Changing a nanobody against an ArsR-type helix-turn-helix protein

The target, an HTH arsR-type domain-containing protein: MTNIELHQDEASKAAAFLRSLGNEHRLQILCRLASGELNVGELHSTFSLSASAFSQHLAVLREQGLVQCRKEAQTIYYSIKDPDTLRFMQLLKDKFCPELPA

The starting nanobody: QVQLQESGGGLVQPGGSLRLSCAASGLTSSVYLMSWYRQAPGKERELVATTFSGNDYTQYADSVKGRFTISRDNAKNTVSLQMNSLKPEDTAVYYCNLLYGVNYRVYEYWGQGTQVTVSS

The predicted pose of the binder on its target:
């Protein structure tokens, strides 16, 4: 077993990362983006949130570097940026949502 | 069904090179993380290199940086590991690993492994 010790600044970054994941809506946003890039309208349409609340959730994920966006003409697209997000989602699925292979 | 097929392993002298390939079939989504892991006898499996389909992200174990290069061919859903300046310490079974996003879920797949032996 490797020695897993966190220095003070590393613990702060880890906590911020975990806080960014500690919201049901943000986890669901990541789940949708794990299946592919979506424009912001498509992504938002799958939630019962005001545009303002939805934008705030995206901002949290974007600031933590978990998602990325690109602009094409008048449309903004979101996708997964940090692939460690996929590793976390797989862990959460295995722990809380086991299922048969796809 | 998603399946992974590794190839390219073998016996090589120290200082030599090998190129491993992992072909993924059955993919219906473009979001995936492909990695090479290795496991030497009596040791824990360790991450060697990773590439992400969604951007230029790559990751390498410190022990292989500068010697190994991971690359992907999106048209063929194939990931390769170019291994140069091989050392006896690189001897292991190398496994292809895929984390694959589809249907709002992330699934994990493993290949069967390919043996790499670096020996005089």
């Amino acid at each position: 077993m490797t020695n897993i010790e966190l220095h003070q600044d590393e613990a702060s970054k880890a906590a911020a990362f975990l806080r960014s994941l500690g919201n049901e809506h943000r986890l669901q946003i990541l789940c949708r983006l794990a299946s592919g890039e979506l424009n912001v309208g498509e992504l938002h349409s799958t939630f019962s949130l005001s545009a303002s609340a939805f934008s705030q959730h995206l901002a949290v994920l974007r600031e933590q570097g978990l998602v990325q966006c690109r602009k094409e003409a008048q449309t903004i697209y979101y996708s997964i940026k940090d692939p460690d997000t996929l590793r976390f989602m797989q862990l959460l699925k295995d722990k809380f949502c086991p299922e048969l292979p796809a | 069904q998603v399946q992974l097929q590794e190839s390219g392993g073998g016996l090589v002298q120290p200082g030599g090179s090998l190129r491993l390939s992992c072909a993924a079939s059955g993919l219906t989504s473009s979001v995936y993380l492909m990695s090479w892991y290795r496991q030497a006898p009596g040791k824990e499996r360790e991450l060697v290199a990773t590439t992400f389909s969604g951007n230029d992200y790559t990751q390498y174990a410190d022990s292989v940086k500068g010697r190994f290069t991971i690359s992907r061919d999106n048209a063929k859903n194939t990931v390769s590991l170019q291994m140069n300046s091989l050392k006896p310490e690189d001897t292991a079974v190398y496994y292809c690993n895929l984390l694959y996003g589809v249907n709002y879920r992330v699934y994990e797949y493993w290949g069967q492994g390919t043996q790499v032996t670096v020996s005089s």

The site runs along a target helix bearing P83, L86, R87, Q90 and K93, flanked by the region around S35 and the tail at P101 and A102. The nanobody's CDR1 and CDR2 cover the P83 end, while CDR3 reaches toward S35 and the tail. Nanobody numbering is sequential rather than by an antibody scheme. All structures here, and the effect of every change, come from computer prediction rather than measurement.

Round 1. We begin in CDR3 with R105F, and predicted binding is improved. The arginine packs against target K93, one positive side chain beside another. Phenylalanine keeps that contact and adds target C97 and L100, so a hydrophobic ring seems to suit this patch, even though nanobody N103 and Y104 lose backbone hydrogen bonds to target S35. This design becomes the current lead.

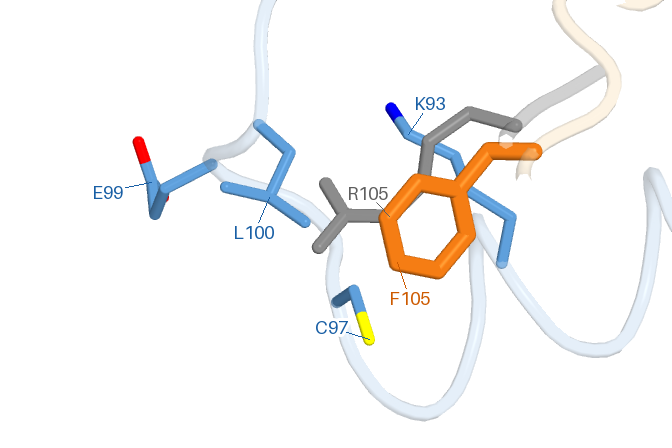
R105F beside target K93, C97, E99 and L100, with the old side chain gray, the new one orange and target residues blue. Throughout, dashed lines are the polar contacts of just the one model drawn; the text follows the consensus of the predictions, so the two can differ.

Round 2. Y107N, also in CDR3, reduces predicted binding. Tyrosine packs against target K93, P101 and A102 and hydrogen-bonds to the P101 backbone. Asparagine still touches A102 and finds a hydrogen bond to K93, but that apparently cannot make up for losing P101. We keep the tyrosine.

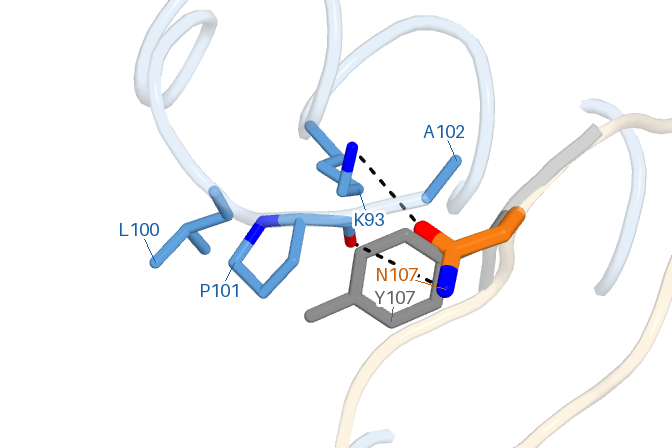
Y107N with target K93, L100, P101 and A102.

Round 3. With Y57S, L99F, F105Q and Y109D together, predicted binding is reduced. Serine at 57 nearly lets go of target P83, and glutamine at 105 gives up target K93, C97 and L100. The bulkier F99 trades target R87 for L86, M89 and K93, while D109 has no steady partner. Losing the ring at 105 is a plausible cause, but we cannot separate the changes, and none is kept.

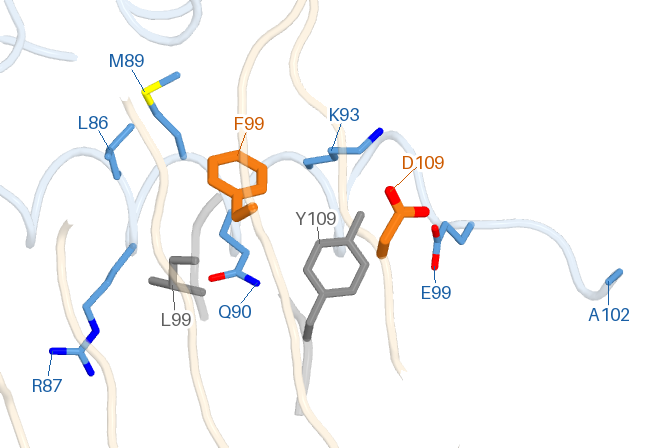
L99F and Y109D with target L86, R87, M89, Q90, K93, E99 and A102.

Round 4. Next comes Y107G, and predicted binding is greatly reduced. Without a side chain, this position loses target K93 and P101 and only grazes A102. Nanobody F105 also slips off target K93 and C97, suggesting that the tyrosine helps hold its neighbor in place. The current lead stands.

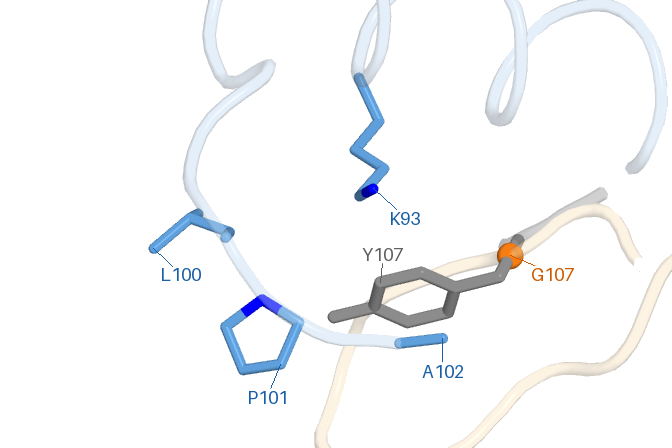
Y107G with target K93, L100, P101 and A102.

Round 5. In CDR1, S29V sharply reduces predicted binding. The small, polar serine rests against target S35; with valine, the nanobody can no longer be placed reliably on the target. A branched side chain may crowd this spot or alter the loop, but one modest contact does not explain so large an effect. Serine stays.

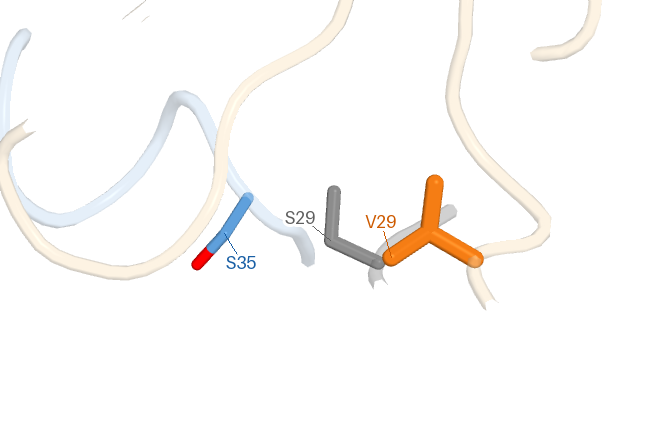
S29V with target S35.

Round 6. Predicted binding is improved by F52M in CDR2. Phenylalanine lies against target I80, K81, P83 and L86. Methionine keeps them all and adds D82, while nanobody V31 picks up target G36. A flexible hydrophobic chain may follow this surface more closely than a rigid ring. The current lead now carries M52 and F105.

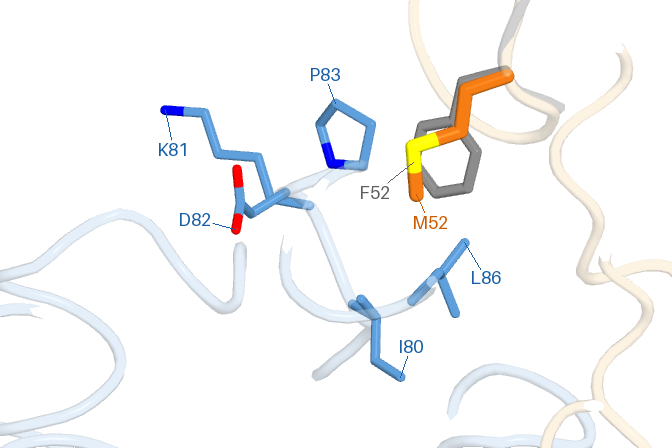
F52M with target I80, K81, D82, P83 and L86.

Round 7. Y57E, in the same loop, leaves predicted binding essentially unchanged. Glutamate packs against target P83 as tyrosine does, so the ring appears dispensable. Nearby, nanobody Q59 gains contact with P83, while nanobody G54 loses its backbone hydrogen bond to target Q68. We stay with the current lead.

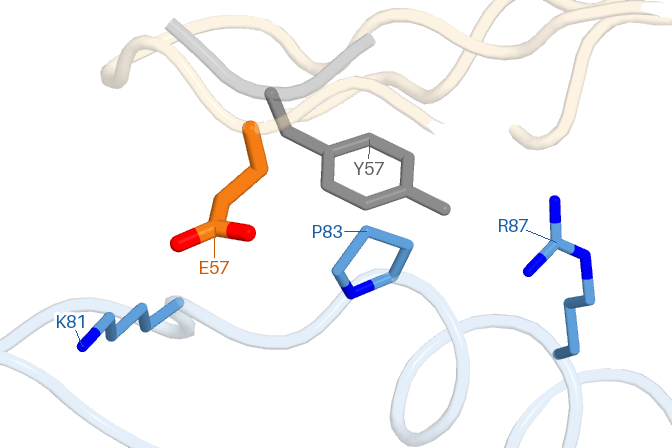
Y57E with target K81, P83 and R87.

Round 8. For Y107H, predicted binding is reduced. Histidine preserves the packing on target K93 and A102, but loses both the packing and the hydrogen bond at P101. Asparagine and glycine miss that proline too, which suggests that tyrosine's reach matters and a smaller ring falls short. Y107 remains.

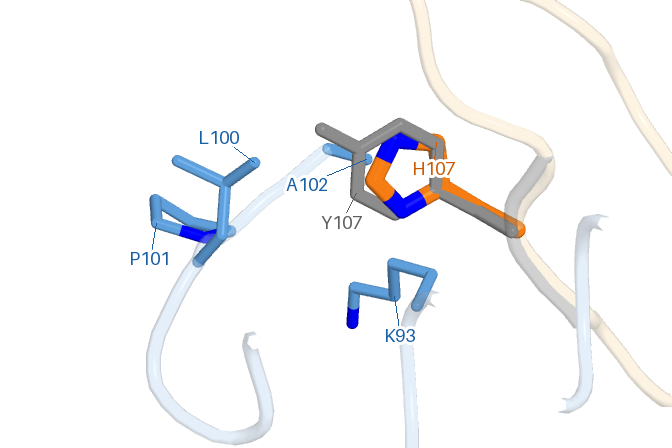
Y107H with target K93, L100, P101 and A102.

Round 9. N103R in CDR3 gives about the same predicted binding. Asparagine only brushes target S35 and A102, whereas the longer arginine hydrogen-bonds to the backbone of P101 and A102. Such bonds may gain little when they replace bonds to water and tie down a flexible side chain. The change is set aside.

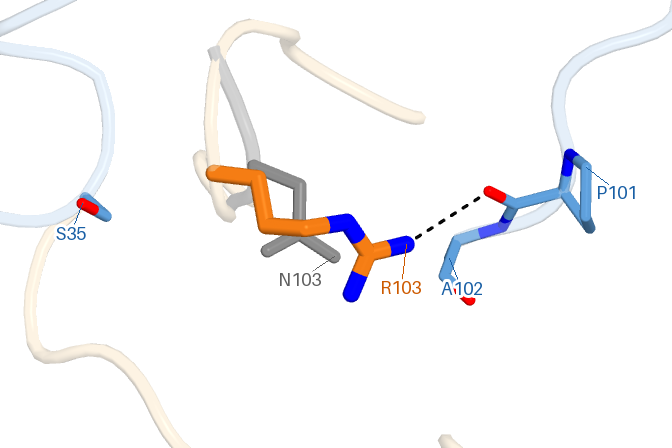
N103R with target S35, P101 and A102.

Round 10. We try L33I in CDR1, and predicted binding is heavily reduced. Leucine packs against target P83 and R87, but its isomer yields no dependable model of the complex. Isoleucine branches closer to the backbone, so the likely issue is shape, although we have no new contacts to check this against. We retain leucine.

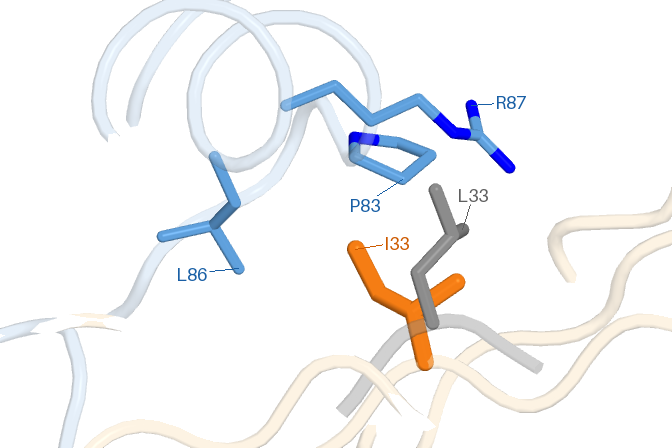
L33I with target P83, L86 and R87.

Round 11. Combining G54L, Q59Y, L99G and Y107N greatly reduces predicted binding. In the current lead, G54 makes a backbone hydrogen bond to target Q68, Q59 hydrogen-bonds to target R87, L99 packs on target R87 and Q90, and Y107 holds the tail. With all of them replaced, the binding position becomes uncertain. Y107N is unfavorable alone, but we cannot assign the further loss, and the set is dropped.

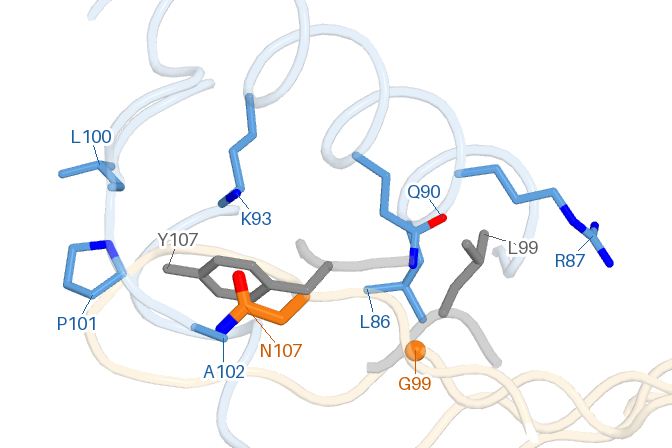
Y107N and L99G with target L86, R87, Q90, K93, L100, P101 and A102.

Round 12. Predicted binding is effectively unchanged by T50S in CDR2. Threonine hydrogen-bonds to target R87 in the starting design but hardly reaches it in the current lead, and serine is equally marginal. The missing methyl group seems to matter little, and the current lead stays as it is.

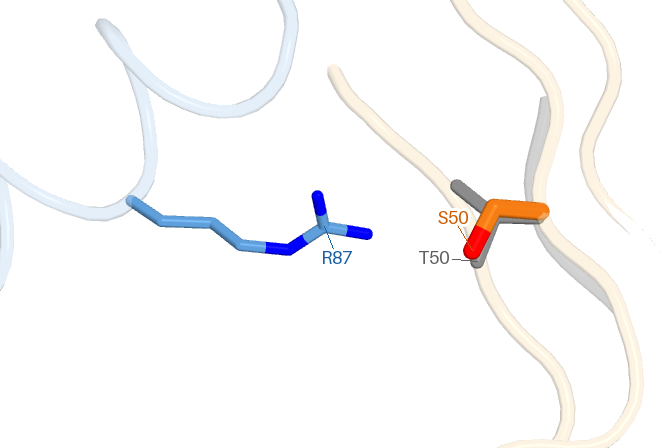
T50S with target R87.

Round 13. Now T50S, Y57E, N103R and Y109R arrive together, and predicted binding is improved. E57 packs on target K81 as well as P83, bringing an acid near a lysine, and R103 makes a backbone hydrogen bond to target S35. S50 remains marginal, and R109 has no lasting target contact. Elsewhere, nanobody Q59 gains target P83 and a hydrogen bond to D84, while nanobody M52 releases target K81 and D82. The first three changes are each neutral alone and Y109R is not isolated, so the gain could come from Y109R or from the combination. All four enter the current lead.

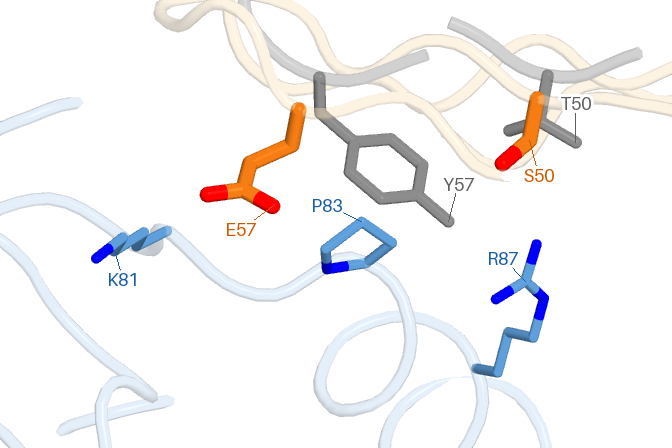
Y57E and T50S with target K81, P83 and R87.

Round 14. S30Y in CDR1 leaves predicted binding much as it is. Serine skims target S35 and G36, and tyrosine skims only S35. This position probably sits at the rim, where a large ring has room but little to pack against. We do not adopt it.

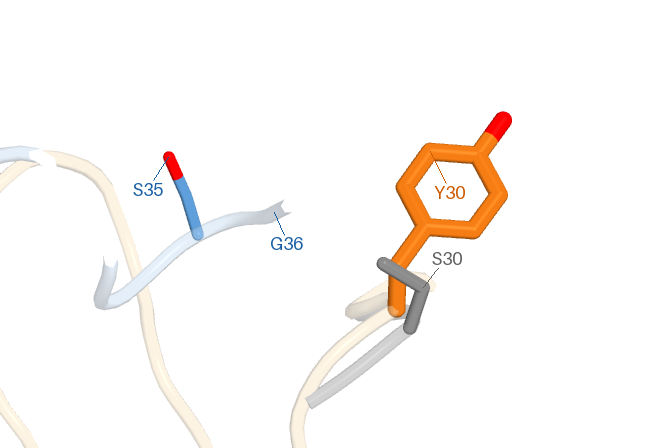
S30Y with target S35 and G36.

Round 15. Under S50R, Q59E, F105E and Y107M, predicted binding is severely reduced. No reliable complex emerges, so we reason from the old contacts. Arginine at 50 could bring positive charge near target R87, and glutamate at 59 puts an acid where glutamine hydrogen-bonds to target D84. The rings that pack around target K93 and the tail are also gone. Any of these could contribute, and none is carried forward.

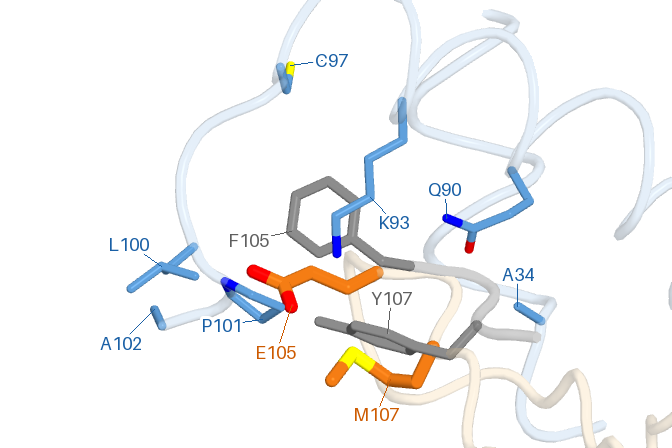
Y107M and F105E with target A34, Q90, K93, C97, L100, P101 and A102.

Round 16. The set N55D, Y100G, V106I and Y107F reduces predicted binding by a wide margin, and the nanobody has no convincing placement. Aspartate lacks the amide with which N55 may donate its hydrogen bond to the target K81 backbone. Glycine removes the ring that packs on target A102, isoleucine enlarges a valine lying against target M89 and Q90, and phenylalanine lacks the hydroxyl that probably bonds to target P101. We cannot single out a cause, and we keep the current lead.

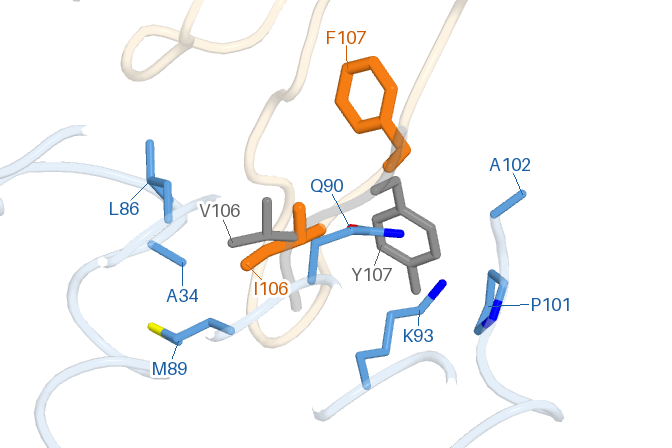
V106I and Y107F with target A34, L86, M89, Q90, K93, P101 and A102.

The best design overall is the one from round 13, carrying T50S, F52M, Y57E, N103R, R105F and Y109R. Its interface is modelled with confidence, and predicted binding is greatly improved over the start.

Its sequence: QVQLQESGGGLVQPGGSLRLSCAASGLTSSVYLMSWYRQAPGKERELVASTMSGNDETQYADSVKGRFTISRDNAKNTVSLQMNSLKPEDTAVYYCNLLYGVRYFVYERWGQGTQVTVSS

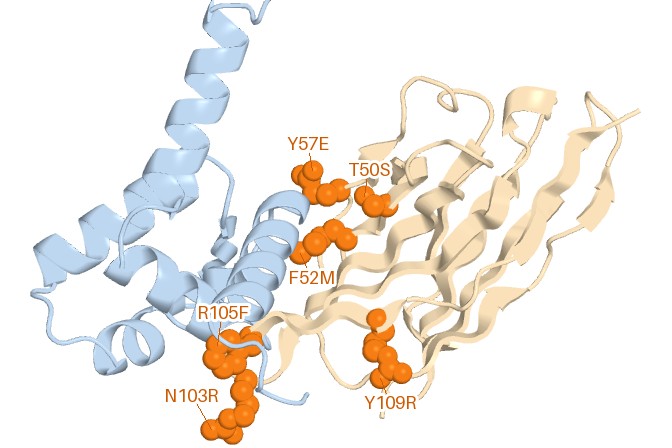
The final complex, with the target pale blue, the nanobody pale orange and side chains that differ from the start as orange spheres.

So what does this target want? The predictions favor hydrophobic side chains of particular shapes: phenylalanine at nanobody position 105 against target K93, C97 and L100, methionine at 52 against target I80, P83 and L86, and leucine at 33 against target P83 and R87. At 107 they favor tyrosine, the only residue tested alone there that reaches target P101.

Nanobody V31, L99, Y104 and V106 supply further packing, while N55 and Q59 hydrogen-bond to the target's K81 backbone and to its D84 and R87, though none of these is tested alone. Nanobody positions 30, 50, 57 and 103 tolerate the single changes tried, and changes that are neutral separately can belong to a favorable set.

The predictions argue against shrinking Y107, restoring arginine at 105, and placing valine at 29 or isoleucine at 33. They also disfavor the sets that replace several established contacts at once.